# Nanobody variants against a bacterial carrier domain-containing protein

Target, a bacterial carrier domain-containing protein: MTDTKTNPQGAIAAFMTRSFDGAKIEPDQDIFEAGYGNSMFAMQLVAFVESHFGLDIEAEDLEIDNFRSINRVAALVARKQAMAAA

Starting nanobody (VHH): EVQLVESGGGVVQPGGSLRLSCAASGFTQFIGRMYWYRQAAGIERELIASITRRGNTKYVDSVKGRFTISRDNSENTMYLQMNSLRAEDTGLYYCARLDIDFSSDLPDLFRYRDYWGQGTLVTVSS

Structure prediction before any mutation:
Amino acid sequence: MTDTKTNPQGAIAAFMTRSFDGAKIEPDQDIFEAGYGNSMFAMQLVAFVESHFGLDIEAEDLEIDNFRSINRVAALVARKQAMAAA
Amino acid sequence: EVQLVESGGGVVQPGGSLRLSCAASGFTQFIGRMYWYRQAAGIERELIASITRRGNTKYVDSVKGRFTISRDNSENTMYLQMNSLRAEDTGLYYCARLDIDFSSDLPDLFRYRDYWGQGTLVTVSS
């Protein structure tokens, strides 16, 4: 089911918690400066967003600022969902 | 190393059909849309169709309804079914994709690299 598509912060937070062995990630915490993010995680995060939310991540979306935190990824998801509905 | 290899080009009469394939190999960080371009003599390459990893398609008006792009992610292969071919469809057909090379070095986390095949020739003539 796609009910988590209406709560992007929750789904993203759960993904990051699983990815970082249960570490508590604050919604505005910069995961790359904190040492969690690396190239492997960045690939996994983009794949997760595409798969979980049914979205297409384009080259223009691939800016590090869009992926720095739970809230940043959620904002990207919200923008992409709004574009897909139009 | 990353390779894109087109196949399926050939000579066909107007109204005929061809199916092009683009096999991708060597990709380990594969993200995003794949593209078909064509180039007729004396003209810049023209984007004609694209497809995302999830299967969403776009076409230019001149091929819409005649060409169908598709993608098999399990084999990293993209296809272009070309029906109702016309003389103006003659050209060298290329597949392309954007690959993102993720870096661990901040602030330059994302690197873009375009990959192109060598092209497959389609000739529509009687």

The site on the target combines helices and loops. It includes nonpolar residues such as F32, A42, M43, V46, A59, L62, I64 and F67, polar N38 and S39, and acidic E50, D56, E58 and E63.

All structures and binding effects here are computed, not measured. Each variant is compared with the template, the best design so far. Numbering is sequential along each chain, and residues below belong to the nanobody unless assigned to the target.

## 1. R54→K/S103→H

What happens with lysine in CDR2 and histidine in CDR3?

Result: Predicted affinity decreases. Neither the starting design nor this variant can be placed reliably on the target, so contacts cannot explain the loss. The starting design remains the template.

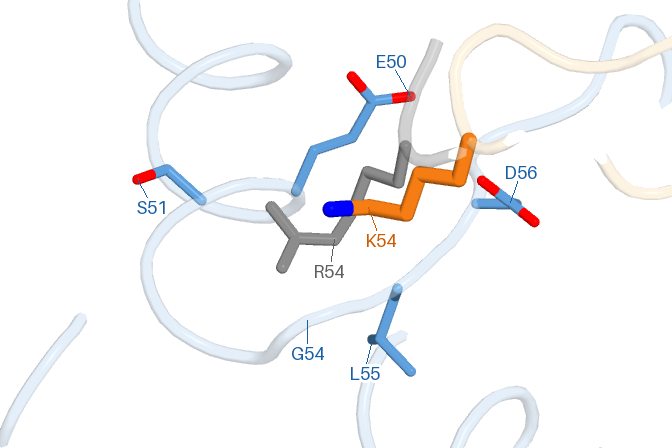
R54→K, with the old side chain gray, the new one orange, and target E50, S51, G54, L55 and D56 blue. The close-ups each come from a single predicted structure, whose polar contacts are dashed; the text counts only contacts that most of the models share.

## 2. F102→L

Does it matter if a CDR3 aromatic ring becomes a smaller, branched side chain?

Result: Predicted affinity is about the same, and the mutation is not kept. Both residues are hydrophobic, but what either touches is uncertain.

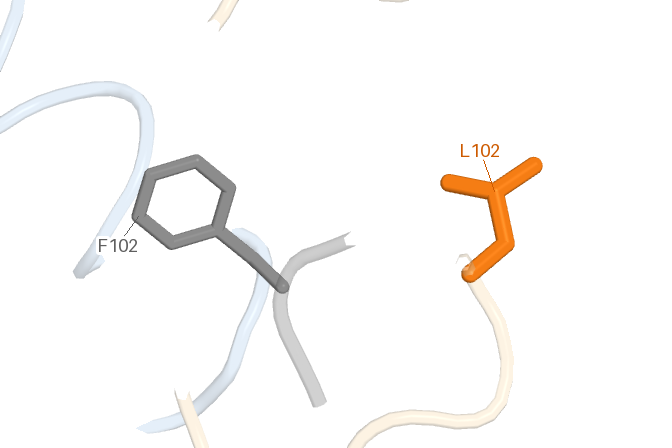
F102→L, with the old binder overlaid on the new pose and no target residue near enough to draw.

## 3. R54→K/S104→T

How does the CDR2 lysine fare beside an added methyl group in CDR3?

Result: The modelled interaction gets weaker, and the template stays. R54→K is shared with variant 1, which casts suspicion on it, though it is never tested alone and neither pose is dependable.

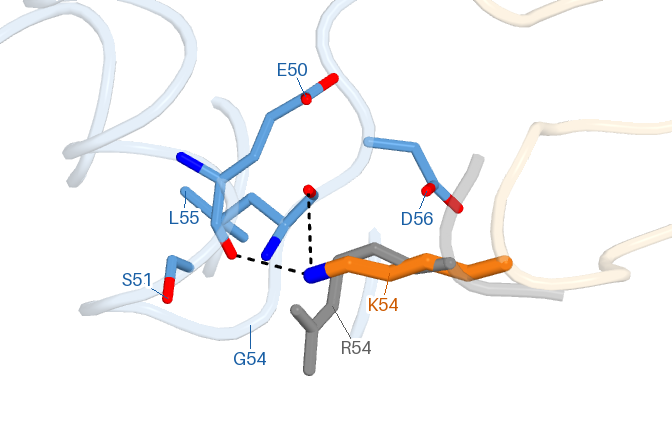
R54→K near target E50, S51, G54, L55 and D56.

## 4. R54→L

What if this CDR2 position loses its positive charge?

Result: The predicted effect is negative, so R54 stays. This single mutation shows a preference for arginine over leucine. Arginine may suit the acidic site, although there is no trustworthy pose to confirm that.

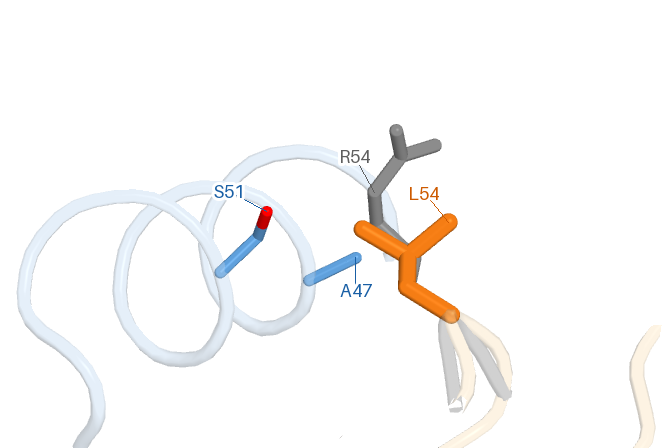
R54→L near target A47 and S51, with the old binder overlaid on the new pose.

## 5. I100→M

What does a flexible methionine do in place of a branched CDR3 isoleucine?

Result: Predicted affinity hardly moves, and I100 is retained. The position stays nonpolar, and the binding geometry stays unresolved.

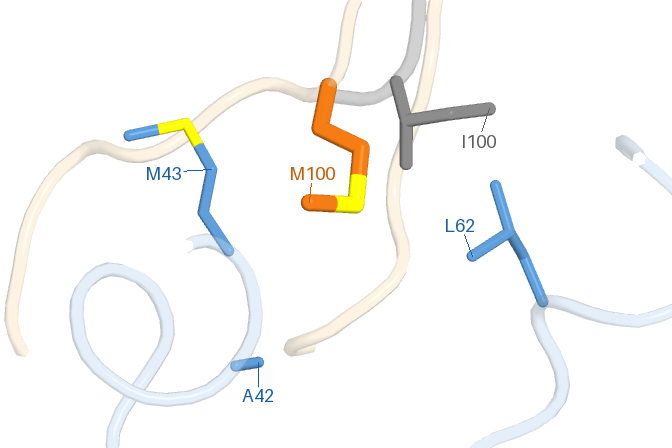
I100→M near target A42, M43 and L62.

## 6. R53→S/F102→N

How do small polar residues compare with a CDR2 arginine and a CDR3 phenylalanine?

Result: Predicted affinity falls, and both mutations are dropped. A charge and a hydrophobic ring disappear together. Either loss could be responsible, and the models are too uncertain to separate them.

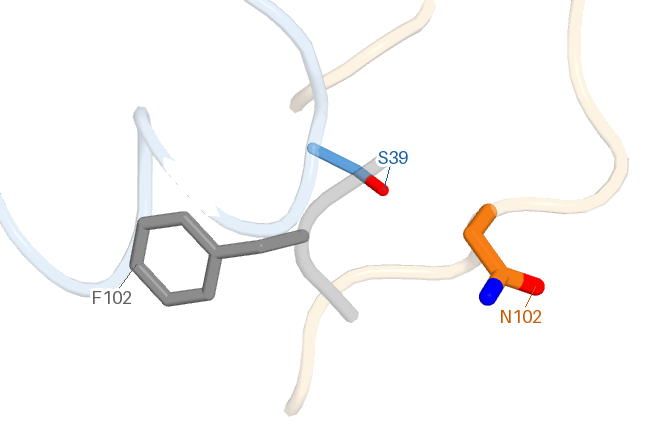
F102→N near target S39, with the old binder overlaid on the new pose.

## 7. I31→V

What follows from shortening a CDR1 side chain by one carbon?

Result: The predicted effect is roughly neutral, leaving the template as it is. Neither version settles into a credible pose.

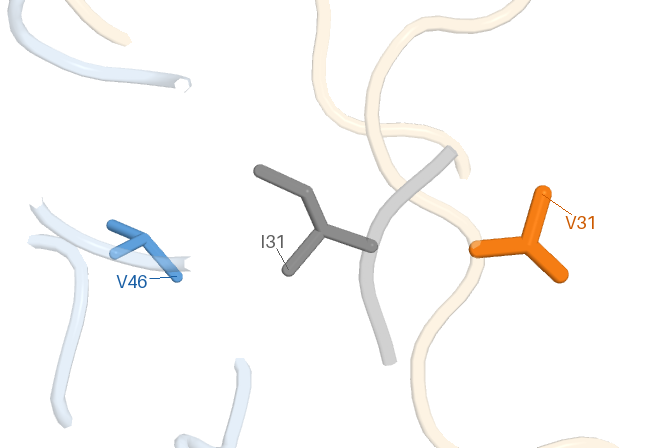
I31→V near target V46.

## 8. L109→F/Y112→F

What happens when two CDR3 positions become phenylalanine?

Result: The modelled interaction is about as strong as before, and neither mutation is kept. Position 109 gains a ring and position 112 loses a hydroxyl, with no reliable contacts to interpret.

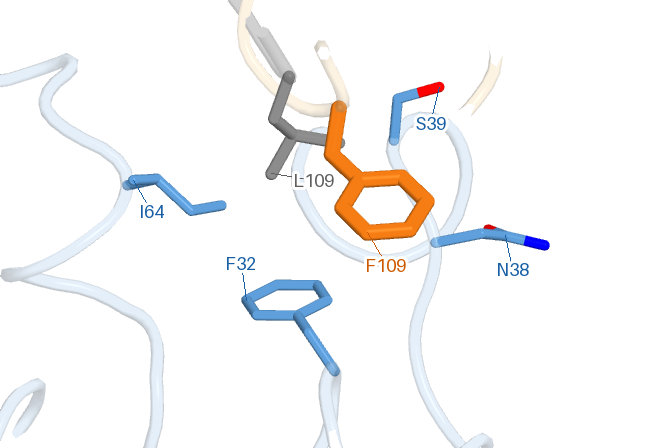
L109→F near target F32, N38, S39 and I64.

## 9. S104→D/Y112→L

What do an aspartate and a leucine do in CDR3?

Result: Predicted affinity rises, and this variant becomes the template. The nanobody now has a well-defined pose. D104 hydrogen-bonds to both the backbone and side chain of target S39, while L112 rests against target A59.

A carboxylate readily accepts hydrogen bonds, and leucine suits alanine's small nonpolar surface. Either or both may anchor CDR3, since neither is tested alone.

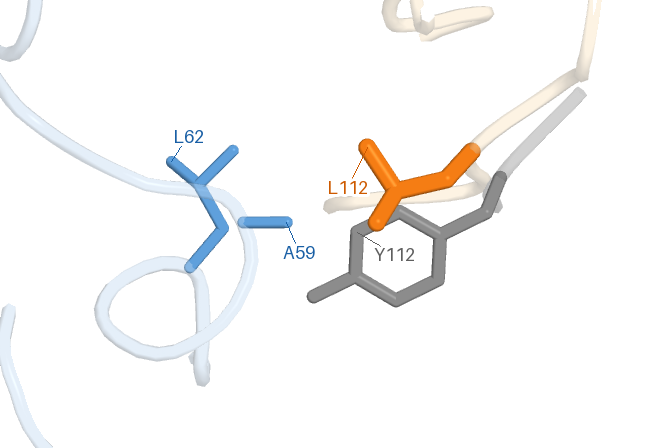
Y112→L near target A59 and L62.

## 10. F30→M/I31→V

How does the CDR1 valine fare with methionine next door?

Result: The modelled interaction gets stronger, and both mutations enter the template. F30 only grazes target E50, whereas M30 lies against target A42, M43 and L62. V31 keeps isoleucine's contact with target L62 and adds target A59.

Elsewhere, L112 gains target L62, while I100, F102 and L106 lose their packing against target L62, M43 and F32, respectively. Flexible methionine may fit this nonpolar surface better. I31→V alone is neutral in variant 7, but on a different template, so the credit here remains shared.

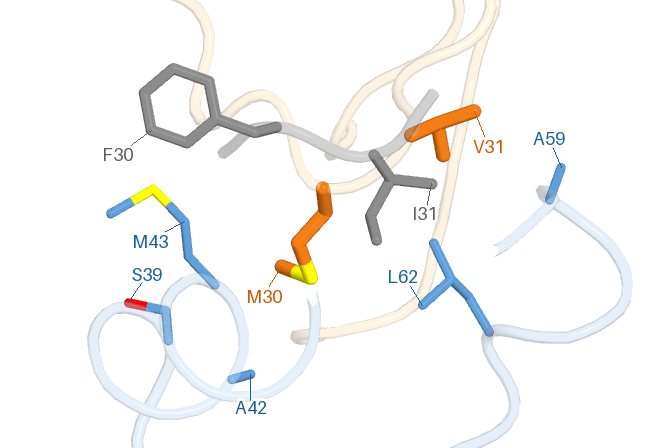
F30→M/I31→V near target S39, A42, M43, A59 and L62, with the old binder overlaid on the new pose.

## 11. V31→I/R33→K

What comes of two conservative swaps in CDR1?

Result: Predicted affinity falls sharply, so the template stands. I31 touches target L62 but loses valine's contact with target A59. K33 preserves arginine's salt bridge to target E58, and M30, I100 and F102 gain packing against target A47, L62 and A42, respectively.

These contacts do not account for so large a loss, and neither mutation can be singled out.

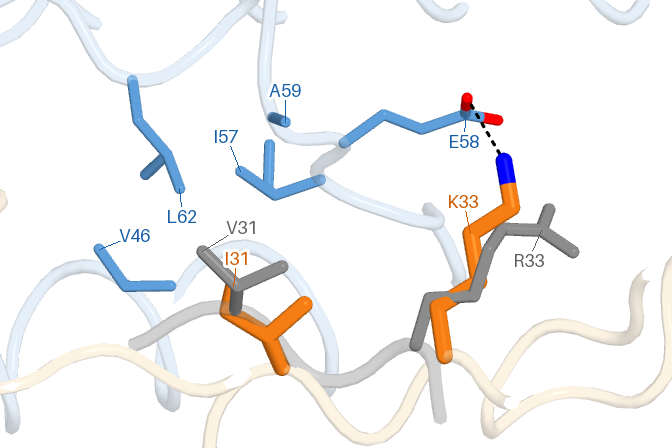
V31→I/R33→K near target V46, I57, E58, A59 and L62.

## 12. G32→L

What happens when a CDR1 glycine acquires a bulky side chain?

Result: Predicted affinity increases greatly, making this the template. G32 merely brushes target I57, whereas L32 packs against target A59, and the pose shifts.

M30 now reaches target V46, R33 hydrogen-bonds to the backbone of target I57, and R54 leans on target E50. In exchange, V31 leaves target A59, L112 leaves target L62, and the R54 backbone loses its hydrogen bond to target D56. The gain belongs to this one mutation, probably through both added nonpolar packing and the reseating of other residues.

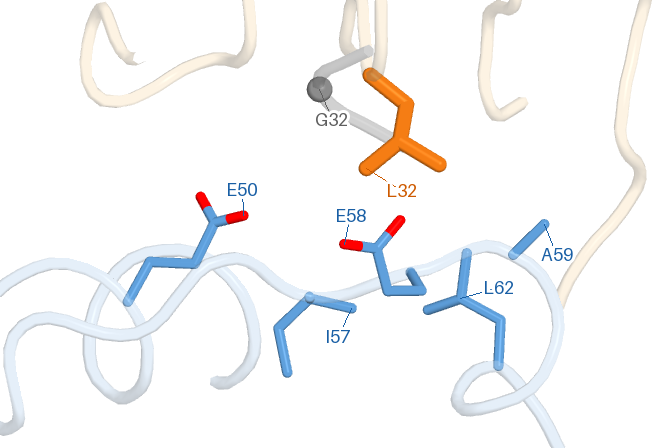
G32→L near target E50, I57, E58, A59 and L62.

## 13. N56→Q

Does the length of a CDR2 amide matter?

Result: Predicted affinity is essentially unchanged, and N56 stays. Its hydrogen bond to target D56 gives way to a glancing contact from Q56, while R54 gains a salt bridge to that same aspartate. The changes may offset each other.

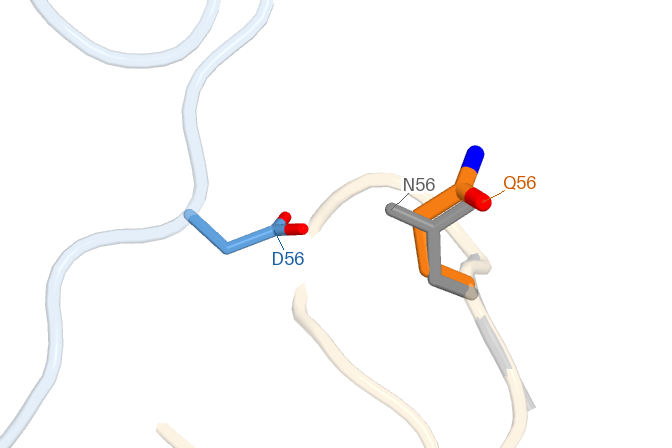
N56→Q beside target D56.

## 14. S103→R

What does a long, positive side chain do at this CDR3 position?

Result: The predicted effect is negligible, and S103 is retained. Serine and arginine both only skim target S39, suggesting that this position contributes little directly.

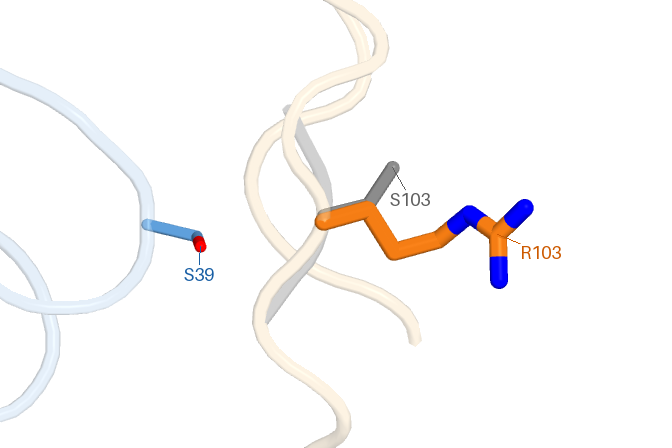
S103→R beside target S39.

## 15. L106→V/F110→Q

What if one hydrophobic CDR3 residue shrinks and another turns polar?

Result: The modelled interaction gets much weaker, and the variant is set aside. In the template, L106 packs against target F32 and I64, and F110 against target L62, E63 and F67. The variant no longer has a reliable pose.

Valine has less reach, and glutamine is a poor match for a largely nonpolar patch. Lost hydrophobic packing is a plausible cause, though each mutation's share is unknown.

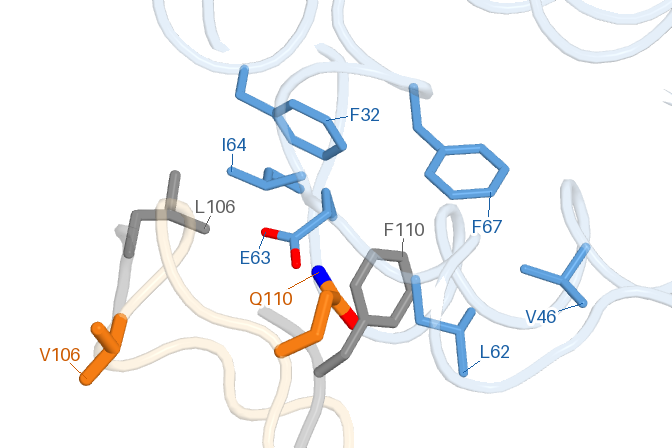
L106→V/F110→Q near target F32, V46, L62, E63, I64 and F67.

## 16. T52→N/S103→M

How do asparagine in CDR2 and methionine in CDR3 fare together?

Result: Predicted affinity decreases, and neither mutation is kept. N52 retains threonine's hydrogen bond to target D56 but not its packing there. M103, like serine, hardly meets target S39.

R33 loses its bond to the target I57 backbone, and R54 and L106 lose packing against target E50 and I64, respectively. New contacts, L32 against target E58 and an R54 salt bridge to target D56, apparently do not compensate. Because position 103 tolerates arginine, T52→N is the likelier cause, though it is not isolated.

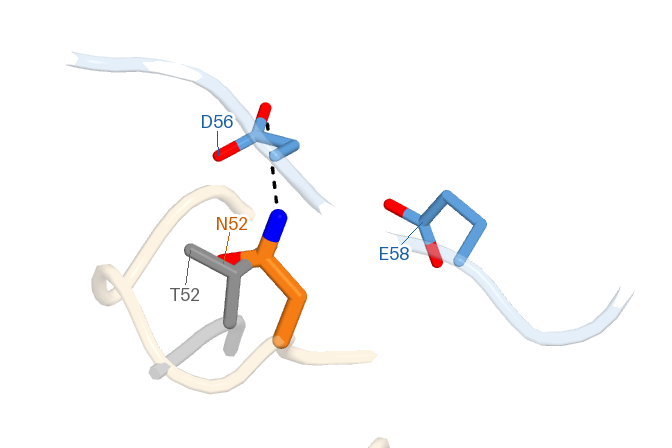
T52→N near target D56 and E58.

## 17. R33→F/D104→H

What happens when rings replace charged residues in CDR1 and CDR3?

Result: The predicted effect is strongly negative, and the template stays. F33 lies against target E58 but lacks arginine's salt bridge to it and hydrogen bond to the target I57 backbone. H104 scarcely reaches target S39, giving up aspartate's hydrogen bonds and packing. L32 also loses target A59. The missing polar contacts probably matter, but the loss cannot be divided between the mutations.

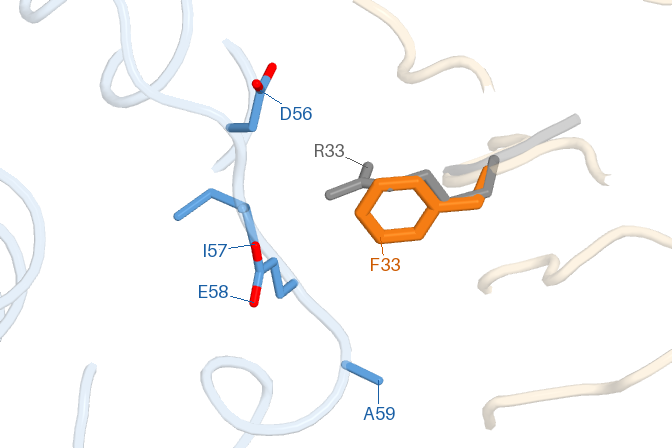
R33→F near target D56, I57, E58 and A59.

## What this target wants from a binder

The best design is variant 12, carrying F30→M/I31→V/G32→L/S104→D/Y112→L. Its predicted affinity is far above that of the start, and its interface is modelled with confidence.

Final sequence: EVQLVESGGGVVQPGGSLRLSCAASGFTQMVLRMYWYRQAAGIERELIASITRRGNTKYVDSVKGRFTISRDNSENTMYLQMNSLRAEDTGLYYCARLDIDFSDDLPDLFRLRDYWGQGTLVTVSS

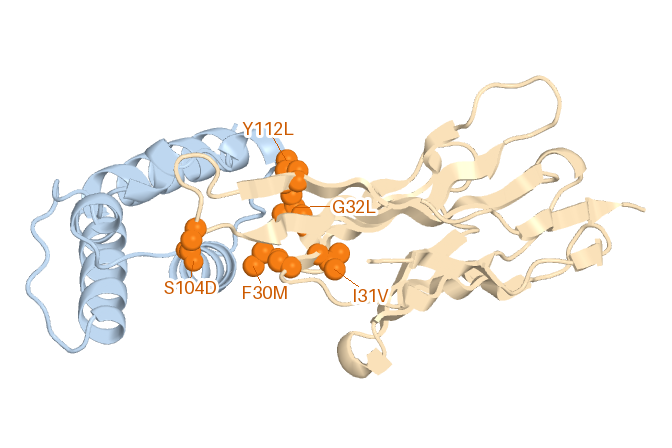
The final complex, with the target pale blue, the binder pale orange and side chains that differ from the start as orange spheres.

The predictions favor hydrophobic side chains over the target's nonpolar surface. In the final model, M30 meets target V46, L32 and L112 meet target A59, and I100 meets target L62. F102 covers target S39, A42, M43 and V46. L106 and L109 share target F32 and I64, while F110 lies against target L62, E63 and F67.

Along the acidic stretch, they favor arginines and compact hydrogen-bonding residues. R33 pairs with target E58, and R53 with target E50. R54 packs along target E50, G54, L55 and D56 and bonds to the target G54 backbone. T52 and N56 hydrogen-bond to target D56. Elsewhere, D104 offers a carboxylate to target S39.

The predictions tolerate glutamine at binder position 56 and arginine at 103. They disfavor glycine at 32 and leucine at 54 and, on the evidence of paired mutations, trimming the hydrophobic side chains at 106 and 110 or replacing the charges at 33 and 104. Even a conservative pair such as V31→I/R33→K can carry a large predicted cost.